User: What surface does this 94-residue minibinder cover on its target, a HAD family hydrolase from Chloroflexota?

Target: MNIYFDCDYTLITWDGKLRPKVEDTFRKLKEDGHDIYVWSGVGIRWLEVRRHNLEQYVTDCFHKPLFDYERKMQEFGIDPRPDIIVDDYLEITRFFGGIRITPYVYEKLDDRDMDKVYQFISSVSSNQRPDFTLNS

Starting binder: GADEALLEKLRNSEEFKSFSKEDQKIIAGVFKQGIGEEFLIVVKNMSEDVFKKVLNMFKEDASMISEDDAKEFAKSEGISVSKAKVVLVPRMFR

The two are predicted to dock like this:
């Protein structure tokens, strides 16, 4: 699957500190055969990805549309289309489909929401059986 | 969510604290209406005096909005470029 992660308050705090278990989650998702993308309304965040040594897991970084999502995705050259969005905001996860994560605004070293993200994605992927055709 | 975190940051800002108690009450009332889906309507209905104070609070974040995106959004919504930038700031952090 093509998995898009929001940057601010999803992966990093307001001041750029990495959320716990991000690297572990990205590694496991890549081992499971997924492609990982990072997008942000701030801009193309390769600097933040490299700052946290995550570049080996990230296929591309995009500028996230702030309005008129489908047309702006075409304008920004965002490809492939997201299969799952991981974001702290409900509206965009409803539009594209995805996981609403608790906002990570301030450092909290015991935060484990990334583990829940992996468990959800793993469970959705593993339920792709013929007798469970309702989800695939 | 992220909107609540931004609201807390704005309410604790030095700009907000520098306003009169009357203006603080008015601006807090504006933010209580929300900075989510309804924020476009909220900004359209602001007085120019209230808007200038809100713009000053958003000044750094509003400067990060692409000028081309702000102009496009402003045109499509029938608002000023300055108002477009203010409306788009919460979306930038979603």
């Amino acid at each position: 699957m093509n998995i898009y992660f929001d940057c601010d308050y999803t992966l990093i705090t307001w001041d750029g500190k990495l959320r716990p278990k991000v690297e572990d989650t990205f590694r496991k998702l890549k081992e499971d055969g997924h492609d990982i993308y990072v997008w942000s309304g701030v801009g193309i965040r390769w600097l933040e990805v490299r700052r946290h040594n995550l570049e080996q897991y990230v296929t591309d970084c995009f500028h996230k549309p702030l309005f008129d999502y489908e047309r702006k995705m075409q304008e920004f050259g965002i490809d492939p289309r997201p299969d799952i969005i991981v974001d702290d905001y409900l509206e965009i996860t409803r539009f594209f489909g995805g996981i609403r994560i608790t906002p990570y605004v301030y450092e909290k070293l015991d935060d484990r929401d990334m583990d829940k993200v992996y468990q959800f994605i793993s469970s959705v992927s593993s339920n792709q059986r013929p007798d469970f055709t309702l989800n695939s | 969510g992220a909107d609540e975190a931004l609201l807390e940051k704005l309410r604790n800002s030095e700009e907000f604290k520098s306003f009169s108690k009357e203006d603080q009450k008015i601006i807090a009332g504006v933010f209580k209406q929300g900075i989510g889906e309804e924020f476009l309507i909220v900004v359209k209905n602001m007085s120019e005096d209230v808007f200038k104070k809100v713009l000053n609070m958003f000044k750094e974040d509003a400067s990060m909005i692409s000028e081309d995106d702000a102009k496009e959004f402003a045109k499509s919504e029938g608002i000023s470029v300055s108002k477009a930038k203010v409306v788009l700031v919460p979306r930038m952090f979603r």

Advisor: It lies mainly across target loops bearing Gly41, Val42, Leu66 and Phe67, reaching Tyr89, Val105 and the helical Arg71 and Lys72. All structures and binding effects here are computed, not measured. Each variant mutates the parent, the best binder so far.

User: What does Asp69 to Ser do?

Advisor: Asp69, in helix 6, touches target Phe67 and forms a salt bridge with Lys72. The mutation is predicted to diminish binding. Serine keeps the Phe67 contact but offers Lys72 only a hydrogen bond, probably a poor substitute for charge pairing.

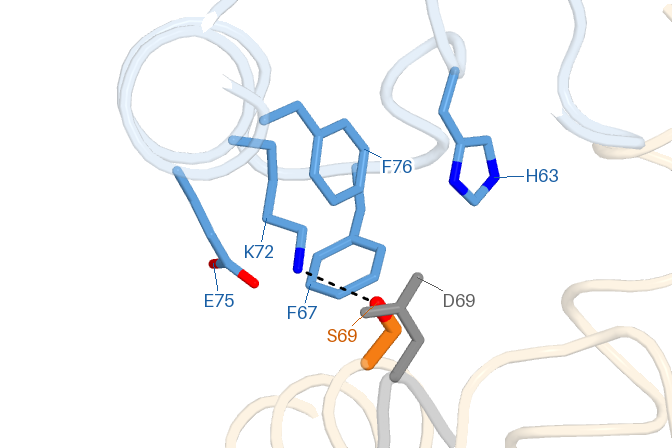
Asp69 to Ser near target Phe67 and Lys72, with the old side chain gray, the new orange and target residues blue. Only one of the repeated predictions is pictured each time, with dashes for its possible hydrogen bonds; only those that persist from model to model count as bonds in the text.

User: And Gly1 to Ala?

Advisor: This terminal glycine grazes target Pro103. Predicted binding is essentially unchanged. Alanine rests against the proline, apparently too small a gain to matter.

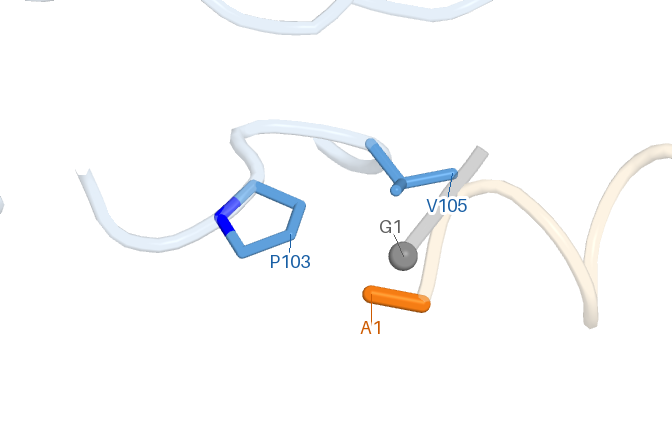
Gly1 to Ala beside target Pro103 and Val105.

User: What about Glu72 to Tyr, Arg91 to Lys and Met92 to Gln together?

Advisor: Glu72 touches target Phe67 and pairs with Arg71 and Lys72. In helix 7, Arg91 lies against target Leu66 and hydrogen-bonds to its backbone, while Met92 touches Gly41. The combination is predicted to diminish binding greatly. No reliable pose emerges, and no single mutation can be blamed.

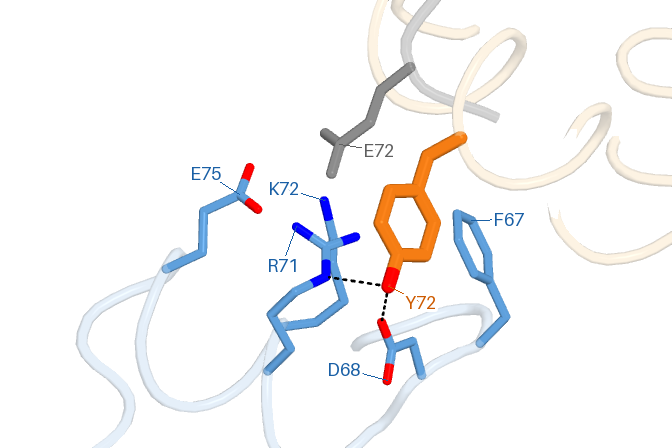
Glu72 to Tyr near target Phe67, Arg71 and Lys72.

User: Glu37 to Tyr, Phe73 to Trp and Arg91 to Met?

Advisor: Glu37 brushes target Glu91, Phe73 sits against target Phe67, and Arg91 holds Leu66. A steep drop in binding is predicted, with the binder's placement uncertain. Methionine cannot make arginine's side-chain hydrogen bond, one possible cause among several.

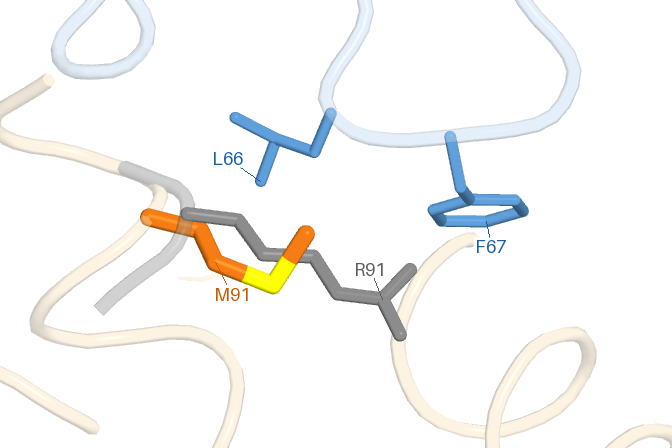
Arg91 to Met beside target Leu66 and Phe67.

User: How about Ala2 to Trp, Asp3 to Tyr and Met92 to Phe?

Advisor: Ala2 skims target Tyr9, Asp88 and Pro103, Asp3 has no lasting contact, and Met92 touches Gly41. These are predicted to diminish binding. Trp2 meets target Tyr9 and Pro103, Tyr3 stays free, and Phe92 adds Leu66 and Val42, including a backbone hydrogen bond to the valine. The added contacts leave the loss unexplained.

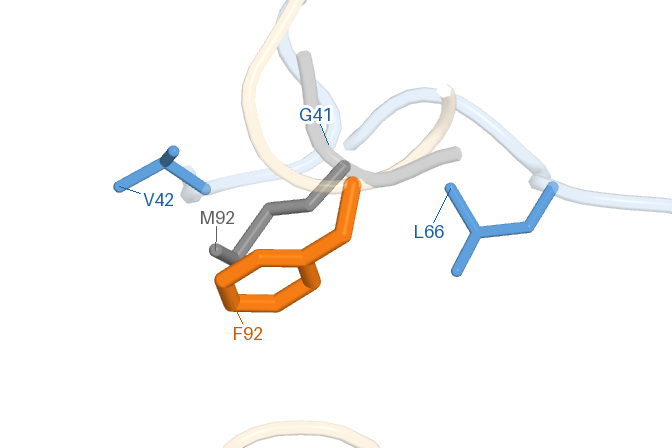
Met92 to Phe near target Gly41, Val42 and Leu66.

User: Gly36 to Ile?

Advisor: This loop glycine makes no steady contact with the target. Isoleucine is predicted to diminish binding, although it reaches target Tyr89. Perhaps the loop needs glycine's backbone freedom.

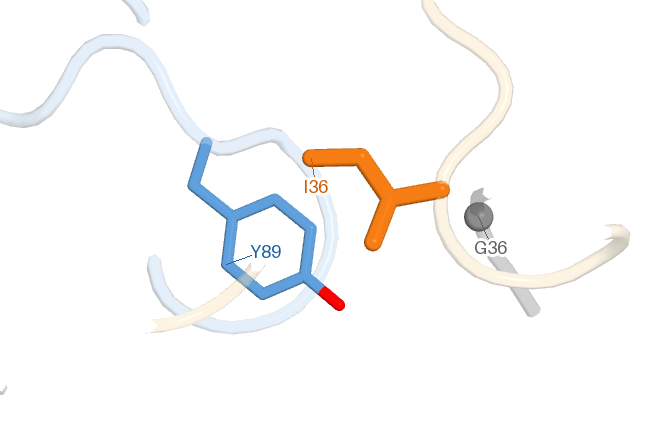
Gly36 to Ile beside target Tyr89.

User: What happens with Ala5 to Met, Ile65 to Phe and Arg91 to Lys?

Advisor: Ala5 touches target Val105, Ile65 grazes Leu66, and Arg91 bonds to that leucine's backbone. Predicted binding falls sharply, leaving no dependable pose. Lysine keeps the charge without arginine's broad hydrogen-bonding group, but either enlarged residue could also be responsible.

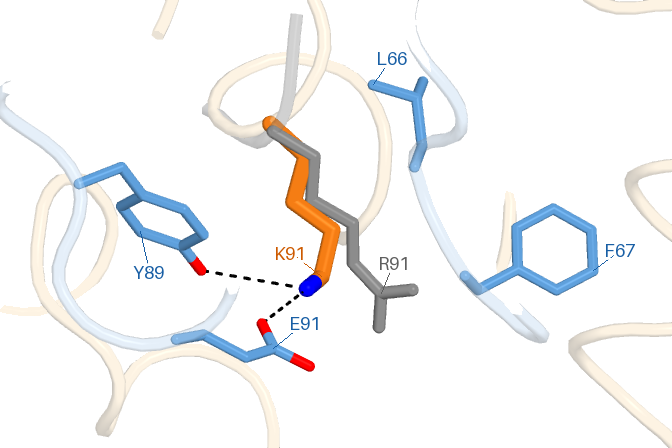
Arg91 to Lys near target Leu66, Tyr89 and Glu91.

User: And Glu72 to Gln, Met92 to Trp and Arg94 to Glu?

Advisor: Glu72 pairs with target Arg71 and Lys72, and Met92 touches Gly41. The terminal Arg94 meets target Tyr89 and bonds through its backbone to Lys64. This variant is predicted to diminish binding severely. Its pose is unresolved, so lost salt bridges, added bulk and reversed charge all remain suspects.

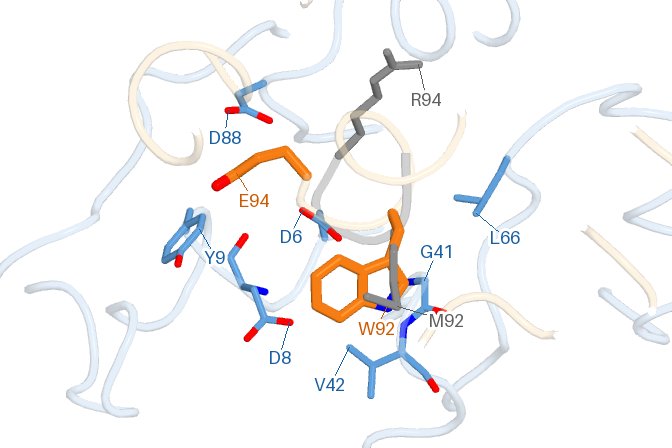
Arg94 to Glu and Met92 to Trp near target Gly41, Val42 and Asp88.

User: Arg91 to Glu alone?

Advisor: Arg91 packs against target Leu66 and hydrogen-bonds to its backbone. The swap is predicted to diminish binding, and no trustworthy pose results. Glutamate cannot donate that bond, which suggests arginine itself matters here.

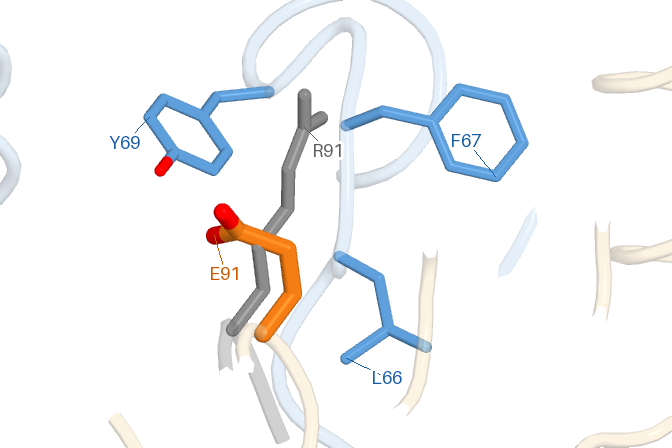
Arg91 to Glu beside target Leu66 and Phe67.

User: Leu88 to Ile?

Advisor: Leu88, in helix 7, nestles against target Leu66 and Phe67. Isoleucine is predicted to diminish binding greatly, with no convincing placement. Both residues are hydrophobic, so branching nearer the backbone may disturb the fit or the helix.

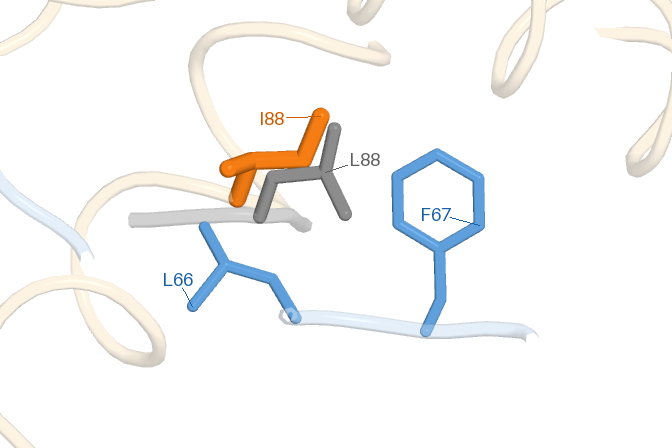
Leu88 to Ile beside target Leu66 and Phe67.

User: Phe93 to Arg?

Advisor: Phe93, also in helix 7, only skims target Asp6, Asp8, Tyr9 and Val42. Arginine is predicted to boost binding greatly, and this variant becomes the parent. Arg93 lies against target Asp8, Tyr9 and Val42 and forms a salt bridge with Asp8, which likely outweighs the nearby positive Arg45. The pose shifts, bringing binder Phe39 onto target Tyr9 and Trp14, and binder Glu38 onto Val105.

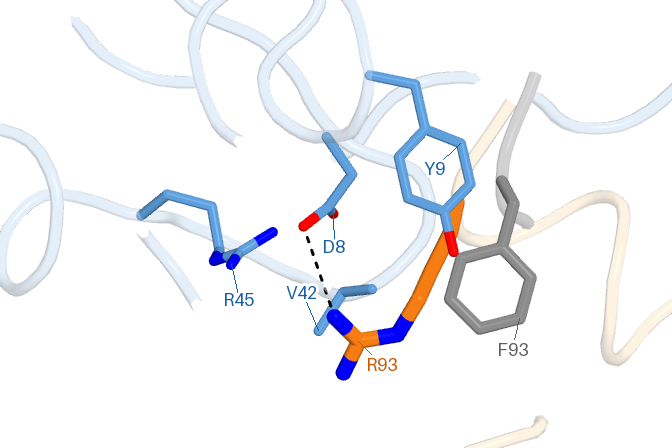
Phe93 to Arg among target Asp8, Tyr9, Val42 and Arg45.

User: Met92 to Ala?

Advisor: Met92 now touches target Gly41, Val42 and Leu66, with backbone hydrogen bonds to the first two. A large loss of binding is predicted. Alanine still meets Gly41 and Leu66, but those bonds vanish and the binder shifts, pulling Phe39 off target Tyr9 and Trp14. Methionine may hold the backbone in position.

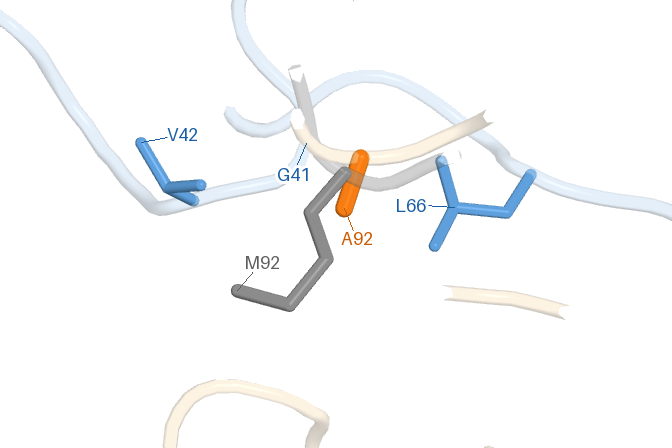
Met92 to Ala near target Gly41, Val42 and Leu66.

User: Phe39 to Gly?

Advisor: Phe39, in helix 4, contacts target Tyr9, Trp14 and Val105. Removing its ring is predicted to diminish binding. Glycine makes no lasting contact, and as the pose shifts, its neighbors lose target Trp14, Val105 and Tyr106. The ring probably anchors this helix on the hydrophobic patch.

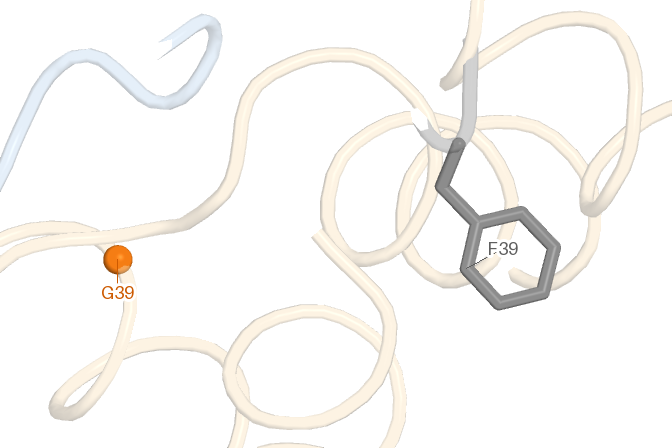
The site of Phe39 to Gly, with no target residue close enough to draw.

User: What about Lys25 to Glu, Val50 to Asp and Met64 to His?

Advisor: Lys25 has no steady target contact, while in helix 5, Val50 touches target Trp14 and Met64 touches target Val42. Together they are predicted to boost binding, giving the new parent. Asp50 stays against Trp14, and neither Glu25 nor His64 holds the target. Binder Met46 gains target Trp14 and binder Val42 gains Val105, while some helix 4 contacts lapse. The contacts offer no clear explanation, and no one mutation earns the credit.

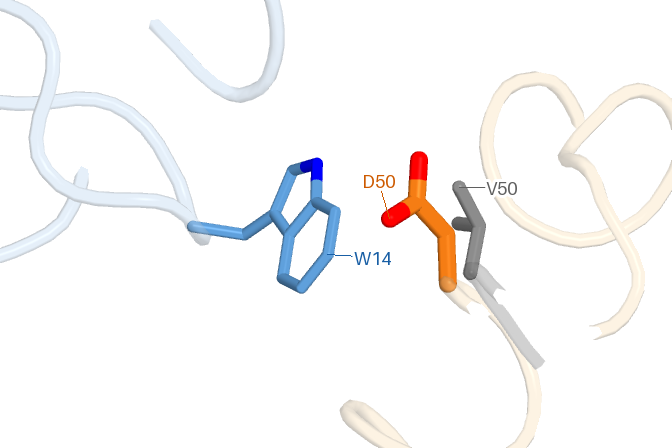
Val50 to Asp beside target Trp14.

User: Val42 to Ile, Asp50 to Asn and Arg93 to Asn?

Advisor: Binder Val42 touches target Val105 and Tyr106, Asp50 touches Trp14, and Arg93 pairs with Asp8. The set is predicted to diminish binding sharply. The pose moves, Ile42 and Asn50 lose contact, and Asn93 merely grazes target Asp8 and Tyr9. The missing salt bridge is a plausible contributor.

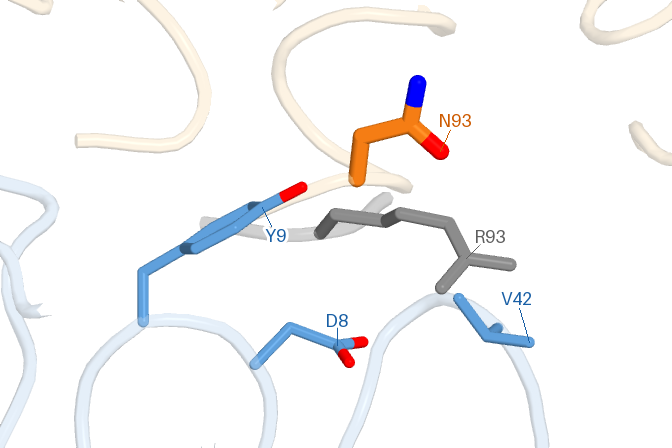
Arg93 to Asn near target Asp8, Tyr9 and Val42.

User: Glu38 to Leu, Glu72 to Asp and Arg93 to Glu?

Advisor: Glu38 touches target Pro103, Glu72 pairs with Arg71 and Lys72, and Arg93 with Asp8. Binding is predicted to be far weaker, and the pose is uncertain. Glu93 might repel target Asp8, and Asp72 might fall short of its partners, but neither is tested alone.

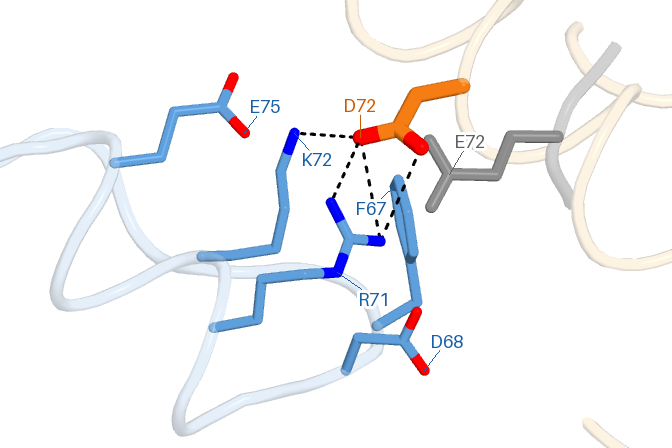
Glu72 to Asp near target Phe67, Arg71 and Lys72.

User: Arg94 to Ser?

Advisor: Arg94 bonds through its backbone to target Lys64, touches Tyr89 and pairs with Asp88, but sits near the positive Arg100. Serine is predicted to boost binding and is carried forward. It keeps the Lys64 and Tyr89 contacts, and binder Phe39 regains target Tyr9. Relief from repulsion or bulk may outweigh the lost salt bridge.

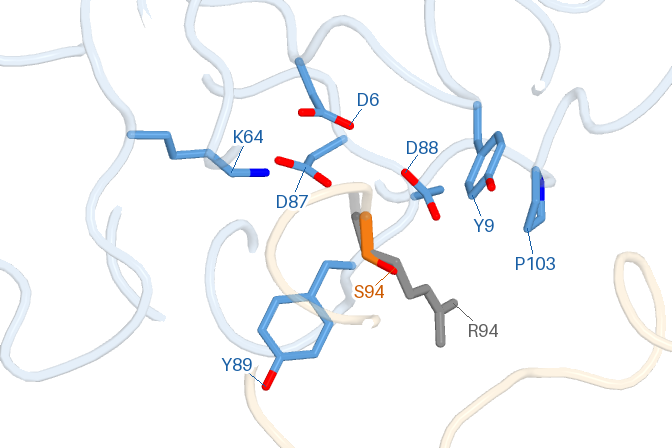
Arg94 to Ser near target Lys64, Asp88 and Tyr89.

User: And Val42 to Ile by itself?

Advisor: Binder Val42, in helix 4, rests on target Val105 and Tyr106. Predicted binding stays about the same, so the parent stands. Isoleucine keeps both contacts, suggesting that the earlier triple's loss came mainly from its other mutations.

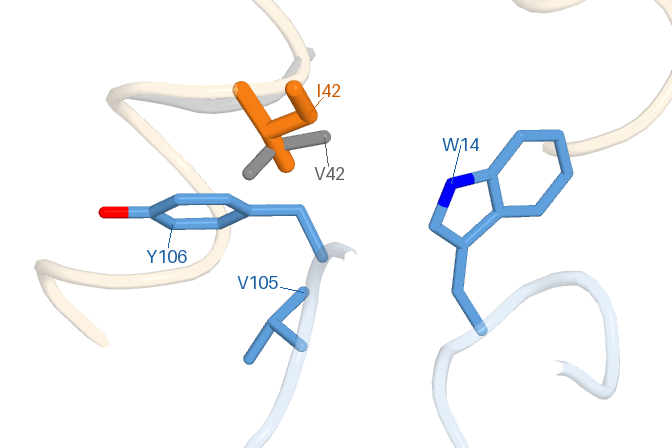
Val42 to Ile near target Trp14, Val105 and Tyr106.

User: Which design is best overall?

Advisor: The one combining Phe93 to Arg, Lys25 to Glu, Val50 to Asp, Met64 to His and Arg94 to Ser. It is predicted to bind far better than the start, with a confidently modelled interface.

Final binder: GADEALLEKLRNSEEFKSFSKEDQEIIAGVFKQGIGEEFLIVVKNMSEDDFKKVLNMFKEDASHISEDDAKEFAKSEGISVSKAKVVLVPRMRS

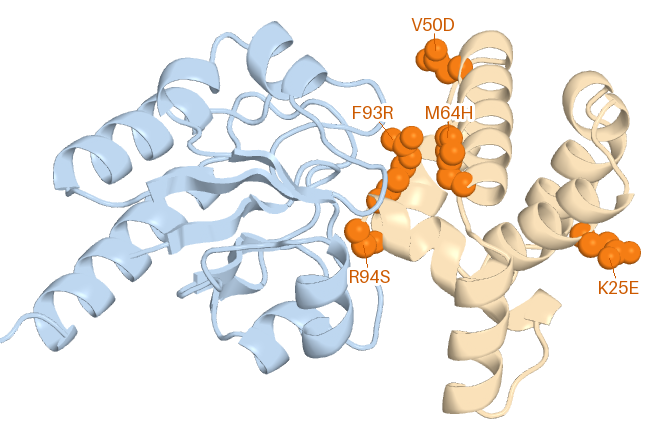
The final complex, with the target pale blue, the binder pale orange and side chains that differ from the start as orange spheres.

User: What does this target want from a binder?

Advisor: The predictions favor a closely fitted helix 7: Leu88 against target Leu66, Arg91 bonding to that leucine's backbone, Met92 alongside Gly41 and Val42, and Arg93 pairing with Asp8. At binder position 94, small serine is preferred to arginine.

They also favor binder Phe39 on target Tyr9, Trp14 and Val105, with either valine or isoleucine at binder position 42. Around target Phe67, the best design keeps Phe73 and the acidic Asp69 and Glu72, which face target Lys72 and Arg71, though only Asp69 is tested alone.

The changes to avoid are isoleucine at binder positions 36 or 88, an acid at 91, loss of the charge at 69, and stripping the side chain at 39 or 92. Extra contacts alone do not ensure better predicted binding.